Mutational analysis of a nanobody designed against a DUF721 domain-containing protein

The target was a DUF721 domain-containing protein from the Bacteroidota/Chlorobiota group.

Target sequence: MPADGPRPLGEVLKEVIDELGVQEEVDEARVVETWASLAGEKINSVTESAWMKGSTLYVKITSAAWRQELHMNRRKWRDRLNGALEAELVDEIVFR

Starting nanobody, numbered sequentially along the chain: QVQLQESGGGLVQAGGSLRLSCAASGITGRIYRMAWYRQTPGKQRERIAIIDSGGNTDYVDSVKGRFTISRDDAKNTMYLQMNSLIPEDTAVYYCNLLAKPDGAIWLFWGRGTQVTVSS

Predicted starting complex, target first:
Amino acid sequence: MPADGPRPLGEVLKEVIDELGVQEEVDEARVVETWASLAGEKINSVTESAWMKGSTLYVKITSAAWRQELHMNRRKWRDRLNGALEAELVDEIVFR
Amino acid sequence: QVQLQESGGGLVQAGGSLRLSCAASGITGRIYRMAWYRQTPGKQRERIAIIDSGGNTDYVDSVKGRFTISRDDAKNTMYLQMNSLIPEDTAVYYCNLLAKPDGAIWLFWGRGTQVTVSS
Repeated sequence: MPADGPRPLGEVLKEVIDELGVQEEVDEARVVETWASLAGEKINSVTESAWMKGSTLYVKITSAAWRQELHMNRRKWRDRLNGALEAELVDEIVFR
Repeated sequence: QVQLQESGGGLVQAGGSLRLSCAASGITGRIYRMAWYRQTPGKQRERIAIIDSGGNTDYVDSVKGRFTISRDDAKNTMYLQMNSLIPEDTAVYYCNLLAKPDGAIWLFWGRGTQVTVSS
């Protein structure tokens, strides 16, 4: 969580007419940021990148052993992630 | 294919300074924010500095006043100027990037650079 506030929201009002595109971008950023926060050091140390496509979160994992472990638990991670987001933004997590 | 390369780490005497760089290659789209994390052995990595696309910065208390993050958007590079270093700053420093290189929002991690501050 940021300490004393970057100001990402300062321009939201003037972009209200583009709300759908802006909202989707905000949601995708929230998902990848929240994943990084929840994953912890062990997973982050083997993560190269994470991104959203549609309602699917993709996470590139550099360790085959960790990739298998995460895949086996992907639904638990998805549910925990959506819980932290307080929204059902992610339908599936794919570990690659 | 996006790659992050940290540089500028090394061994420095307490009270000294270092400047870290993180160069991002392969990015053709918007970079929303860039951040530095650090990780000491046995602990989770901590986000210590962040800079958004508007140039707004934020820092954790332990580095405020000593560290300065900046970015050069023409080079897709960010910097961390680290002054008045203390042994507790010893860590692996990672760059982290939130960007939209191909129409999707991506979070990228660098491989890290070691900073060691001797007393």

All structures and binding outcomes described here were computed rather than measured.

The first variant combined the nanobody mutations Lys100→Ile, Ala104→Tyr, Ile105→Ser and Leu107→Tyr in CDR3. In the parent, Lys100 formed a salt bridge with target Glu25, and Ala104 grazed Glu28 and Met52. Ile105 lay against Glu25, Glu28 and Ala29, and Leu107 against Val32, Glu33 and Ala36. The variant was predicted to bind far more weakly. No reliable pose emerged, and the loss could not be assigned to one mutation.

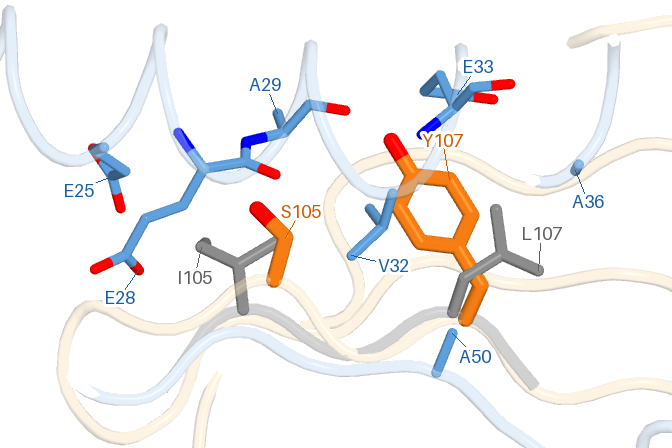
Leu107→Tyr and Ile105→Ser on the parent's pose near target Glu25, Ala29, Val32 and Glu33, with old side chains gray, new ones orange and target residues blue. Each close-up shows one of several predicted models, with close polar atoms joined by dashes; only those that persist from model to model count as bonds in the text.

The second variant carried Tyr32→Phe in CDR1 with Lys100→Arg, Ile105→Leu and Phe108→Val in CDR3. Tyr32 had hydrogen-bonded to target Glu25, which Lys100 and Ile105 also contacted, while Phe108 had rested on Ser49. The modelled interface deteriorated sharply. The complex could not be placed with confidence, although each mutation preserved the general character of its side chain.

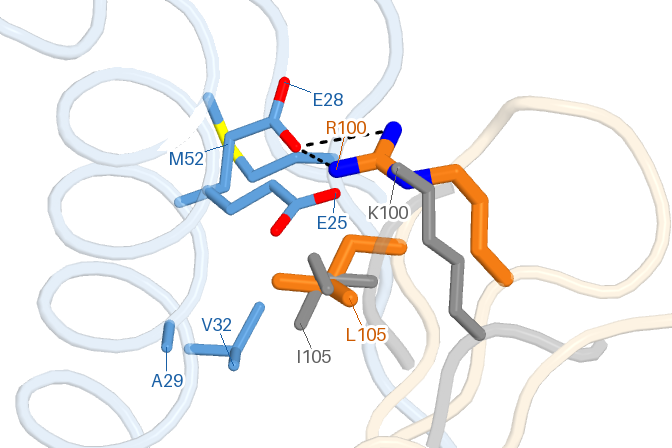
Ile105→Leu and Lys100→Arg near target Glu25, Glu28, Ala29 and Val32.

Arg30→Asp reversed the charge of a CDR1 residue that had no steady contact with the target. It was predicted to diminish binding greatly. Asp30 made no lasting contact either, and nanobody Leu107 lost its packing on target Glu33. These contacts explained little, but a carboxylate here may have been repelled by the target's acidic surface.

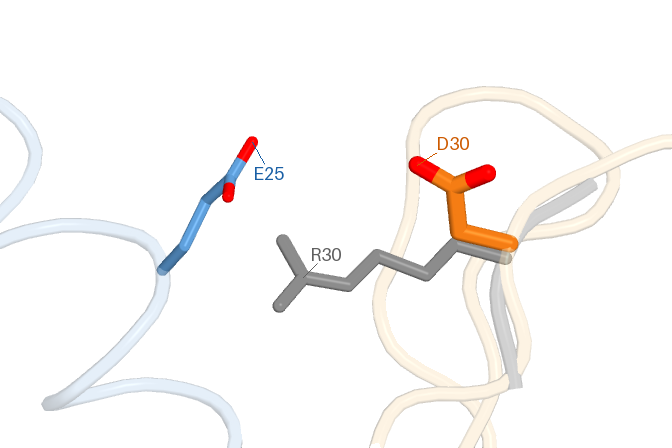
Arg30→Asp with target Glu25.

Ile105→Leu was then tested alone. Besides packing on target Glu25, Glu28 and Ala29, Ile105 had shared a backbone hydrogen bond with Met52. The modelled interaction became much weaker, and no dependable pose was found. Because the two residues are equal in size and similarly hydrophobic, the site probably depended on the β-branched shape of isoleucine. This mutation could also have accounted for the second variant's result.

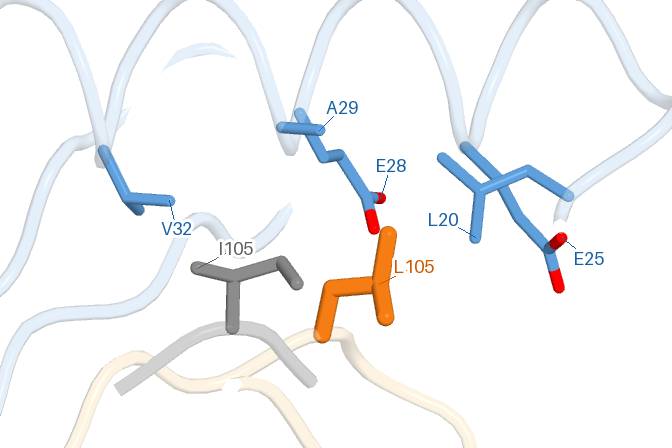
Ile105→Leu among target Leu20, Glu25, Glu28, Ala29 and Val32.

In CDR2, Asp52→Leu replaced an acidic residue that had no consistent target partner. This variant was predicted to bind more weakly. Leu52 packed on target Glu15, Arg33 reached Val16, and the Gly54 backbone hydrogen-bonded to Glu19. However, nanobody Asp58 also came close to Glu15, and repulsion between those carboxylates may have outweighed the added contacts.

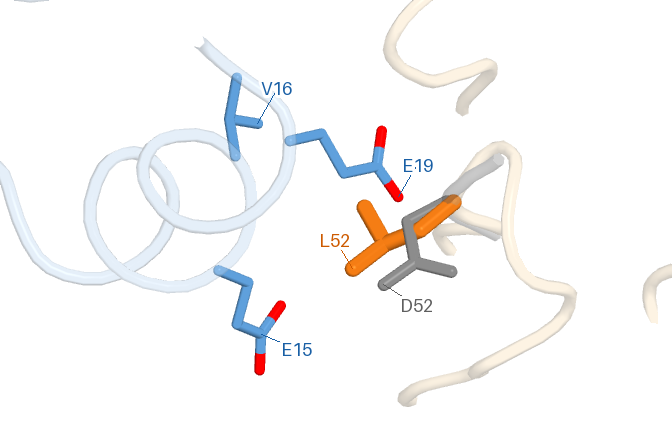
Asp52→Leu near target Glu15, Val16 and Glu19, with the parent laid onto the new pose.

Tyr32→Phe, Ala104→Val, Leu107→Tyr and Phe108→Leu were introduced together. The original residues had contacted, respectively, target Glu25, Glu28 and Met52 (lightly), the helix around Val32, and Ser49. A large drop in binding was predicted, with no trustworthy pose. Crowding by Tyr107 or loss of the Tyr32 hydroxyl could have contributed, but neither was tested separately.

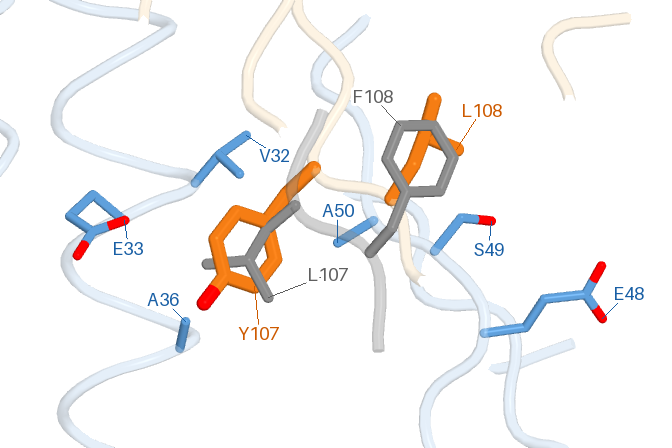
Leu107→Tyr and Phe108→Leu near target Val32, Glu33, Ala36 and Ser49.

Ile105→Asp placed a charge at the CDR3 position that had packed on target Glu25, Glu28 and Ala29. The modelled interface deteriorated. The nanobody adopted a different pose, in which Asp105 had no stable contact. A short acidic side chain was probably ill suited to replacing nonpolar packing between two glutamates.

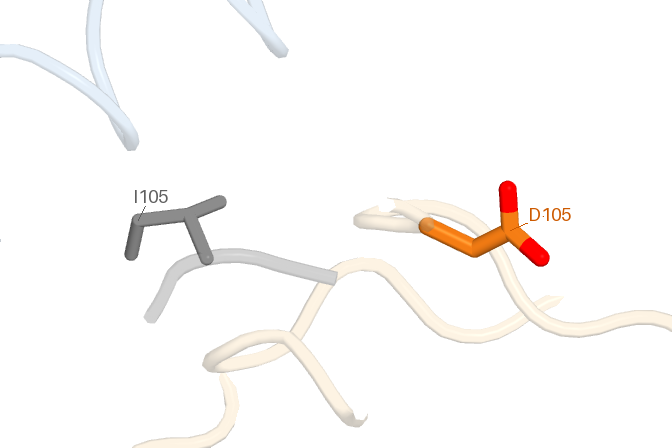
Ile105→Asp, with the parent laid onto the new pose.

Lys100→Ala truncated the CDR3 side chain that formed a salt bridge with target Glu25. Predicted binding was essentially unchanged, and the parent was retained. Ala100 did not engage the target, suggesting that the salt bridge contributed little, as is common for ion pairs exposed to water.

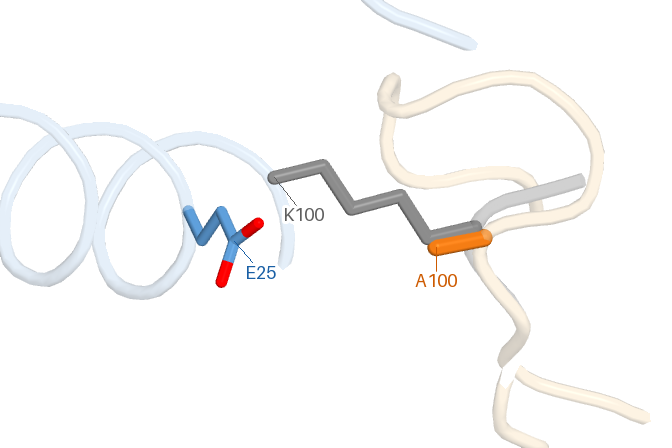
Lys100→Ala with target Glu25.

Asp58→Ser altered a CDR2 residue without a steady contact, and was paired with Ile105→Gln at the site bordered by target Glu25, Glu28 and Ala29. The pair was predicted to diminish binding severely, and no confident pose was obtained. The earlier single mutations at position 105 made glutamine the likelier cause, although the effect of Ser58 remained unknown.

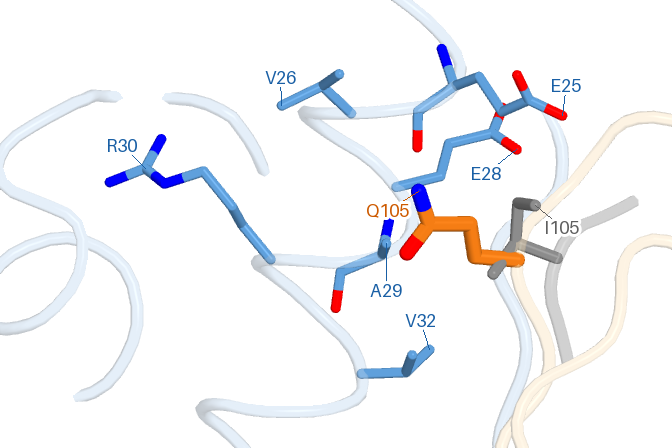
Ile105→Gln on the parent's pose near target Glu25, Glu28, Ala29 and Val32.

Another variant combined Arg33→Tyr in CDR1, Asp52→Thr and Asn56→Thr in CDR2, and Trp106→His in CDR3. Arg33 had formed a salt bridge with target Glu33, and Trp106 had packed on Ser49 and Trp51, whereas the two CDR2 residues had no regular partners. This variant was predicted to bind more tightly and became the parent. Tyr33 packed on Val16 and Glu33 and hydrogen-bonded to the latter. Both threonines hydrogen-bonded to Glu15, and Thr52 also packed against it and Val12. His106 kept only the Trp51 contact. Elsewhere, nanobody Asp58 reached Leu9 and Ile105 reached Leu20, while Leu107 lost Glu33. Neutral hydroxyl-bearing residues appeared to suit a helix that mixed glutamates with valines, although the gain belonged to the four mutations jointly.

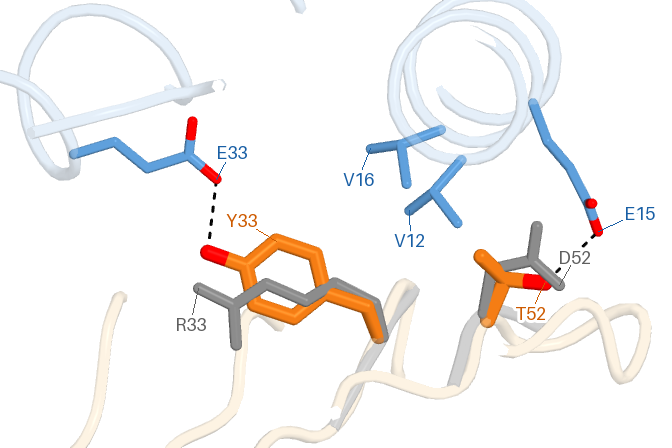
Asp52→Thr and Arg33→Tyr near target Val12, Glu15, Val16 and Glu33, with the previous parent laid onto the new pose.

On this parent, Gly54→Arg in CDR2 was combined with Ala104→Ser in CDR3. Gly54 had hydrogen-bonded to target Glu15 through its backbone, and Ala104 had only brushed Glu28 and Met52. The modelled interaction grew stronger, and both mutations were carried forward. Arg54 packed on Glu15 and formed a salt bridge with it, while Ser104 hydrogen-bonded to the Met52 backbone. Either the complementary charge or the added hydrogen bond could have been responsible.

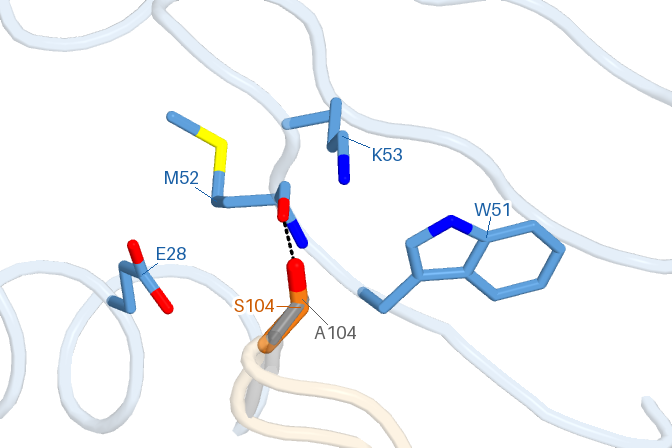
Ala104→Ser near target Glu28, Trp51, Met52 and Lys53.

Arg30→Lys changed a CDR1 residue that by now hydrogen-bonded to the backbone of target Glu19. The modelled interface was about as good as before, so the parent was kept. Lys30 packed on Glu19, Arg54 gained a salt bridge to that glutamate, and Thr56 touched Glu11. Together with the aspartate result, this suggested that charge mattered more at position 30 than the particular hydrogen bond.

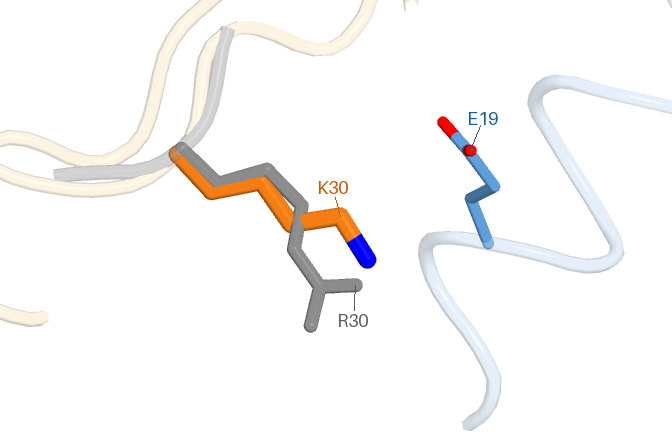
Arg30→Lys with target Glu19.

Ile105→Trp enlarged the side chain that now packed on target Leu20, Glu25, Glu28 and Ala29, at a position whose backbone hydrogen-bonded to Glu28. Binding was predicted to be far weaker, and the complex had no reliable pose. The indole ring was probably too bulky for a site that had not accommodated even leucine.

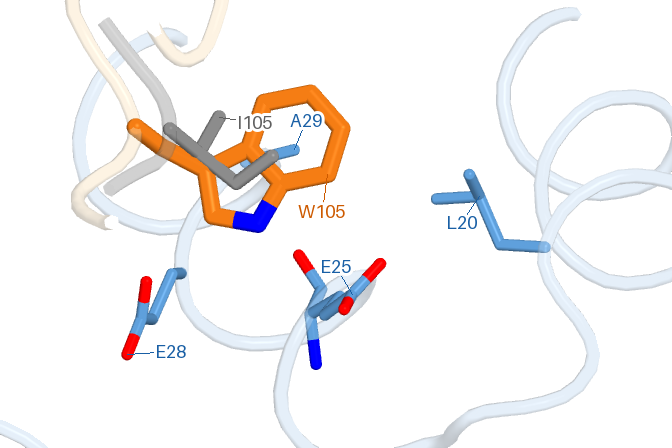
Ile105→Trp among target Leu20, Glu25, Glu28 and Ala29.

Thr56→Asn restored the starting residue at a CDR2 position that hydrogen-bonded to target Glu15. The reversion was predicted to diminish binding. Asn56 still hydrogen-bonded to Glu15 and also packed on it, and nanobody Asp58 touched Arg7, so the contacts did not explain the decline. The comparison nevertheless favored threonine in this parent, perhaps because it held the loop in a more suitable shape.

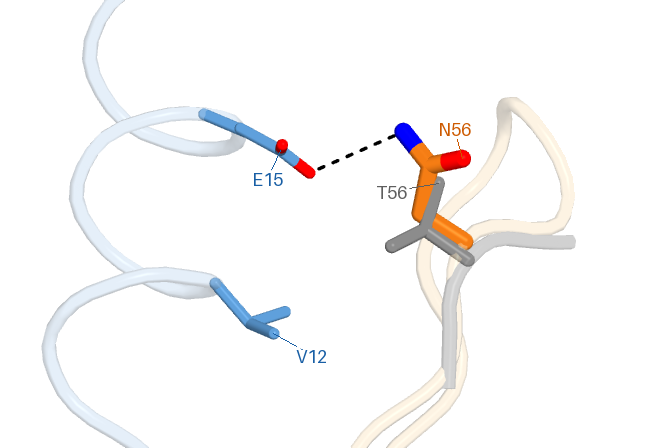
Thr56→Asn near target Val12 and Glu15.

Ile50→Leu in CDR2 was paired with Ser104→Leu in CDR3. Ile50 had packed on target Val12, and Ser104 had hydrogen-bonded to the Met52 backbone. The modelled interaction weakened. Leu50 retained the Val12 contact, whereas Leu104 packed on Lys53 without the hydrogen bond, and Ile105 lost its backbone bond to Glu28. The missing hydrogen bonds pointed toward position 104, although an effect of Leu50 could not be excluded.

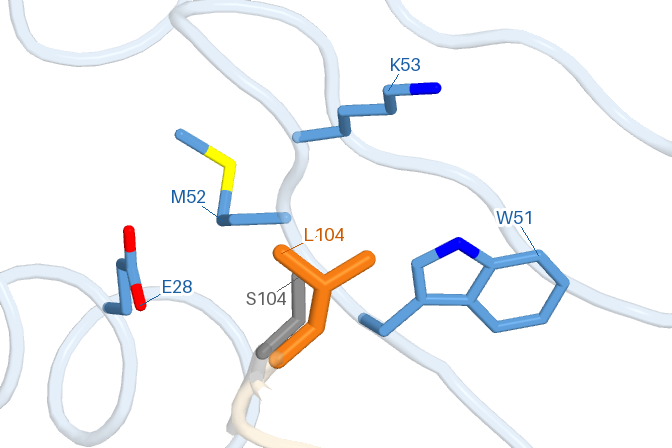
Ser104→Leu near target Glu28, Trp51, Met52 and Lys53.

Leu98→Gly and Ile105→Leu were made together in CDR3. Leu98 had lightly touched target Val16, Ala29, Val32 and Glu33, and Ile105 had occupied its site beside Leu20 and Ala29. The modelled interface deteriorated greatly, leaving no credible pose. Leucine at position 105 had done the same alone in the starting design, so little could be concluded about Gly98.

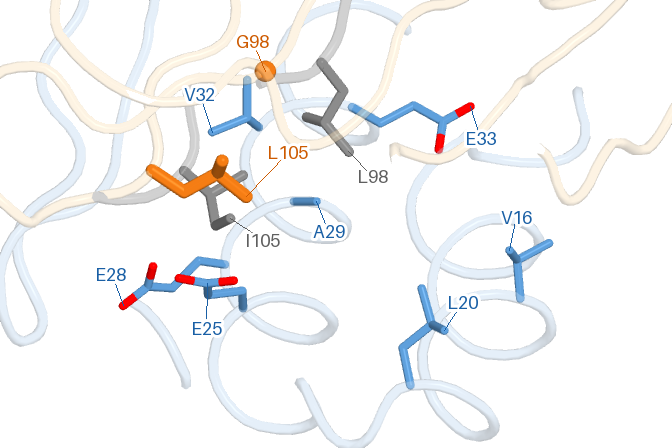
Ile105→Leu and Leu98→Gly near target Val16, Leu20, Ala29 and Val32.

Pro101→Glu replaced a CDR3 residue that made no sustained contact with the target. It was predicted to boost binding, and the variant became the parent. Glu101 likewise stayed off the target, but nanobody Arg54 gained a salt bridge with Glu19. The benefit was probably indirect, perhaps because removing the proline ring let the loop settle differently.

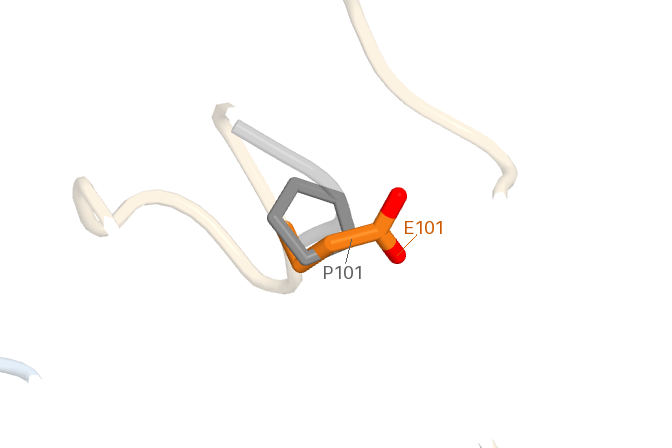
Pro101→Glu in the nanobody's CDR3.

Ser104→Asn changed the CDR3 residue that packed on target Trp51 and hydrogen-bonded to the Met52 backbone. Predicted binding stayed about level, and serine was retained. Asn104 kept the Met52 bond, added one to Glu28, and packed on Met52 and Lys53 instead of Trp51. A small polar residue able to reach the Met52 backbone therefore seemed sufficient.

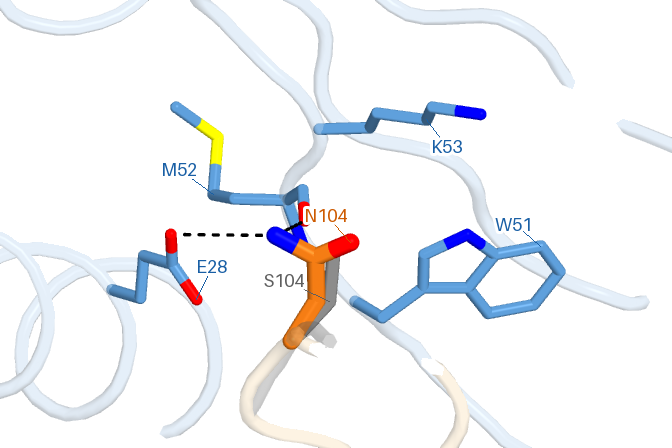
Ser104→Asn near target Glu28, Trp51, Met52 and Lys53.

The best design overall carried Arg33→Tyr, Asp52→Thr, Gly54→Arg, Asn56→Thr, Pro101→Glu, Ala104→Ser and Trp106→His. Its interface was modelled with confidence, and it was predicted to bind far more tightly than the starting nanobody.

Final sequence: QVQLQESGGGLVQAGGSLRLSCAASGITGRIYYMAWYRQTPGKQRERIAIITSRGTTDYVDSVKGRFTISRDDAKNTMYLQMNSLIPEDTAVYYCNLLAKEDGSIHLFWGRGTQVTVSS

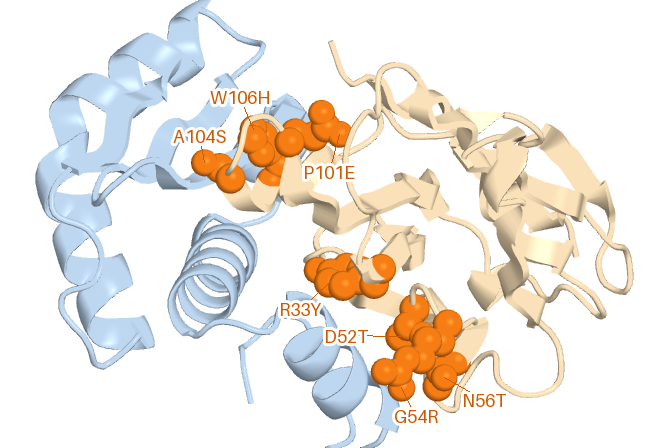
The final complex, with the target pale blue, the nanobody pale orange and side chains that differ from the start shown as orange spheres.

Overall, the predictions favored a binder anchored by CDR3, with isoleucine at position 105 against target Leu20, Glu25, Glu28 and Ala29. Nanobody Leu107 and Trp109 paired with the target strand through backbone hydrogen bonds to Ala50 and Glu48, and Leu107, His106 and Phe108 packed on Val32, Trp51 and Ser49, respectively. Framework Gln39, Gln44 and Arg45 gathered around target Glu41, although they were never varied. At position 104, serine or asparagine supplied a hydrogen bond to the Met52 backbone.

Along the target helix from Val12 to Glu19, the favored designs offered hydroxyl-bearing residues at positions 33, 52 and 56, arginine at 54, and either arginine or lysine at 30. Away from the target, glutamate was preferred to proline at 101, while the Lys100 salt bridge appeared dispensable in the starting design. The predictions argued against replacing Ile105, even with leucine, and against aspartate at 30, leucine at 52, asparagine at 56, and leucines at 50 and 104 together.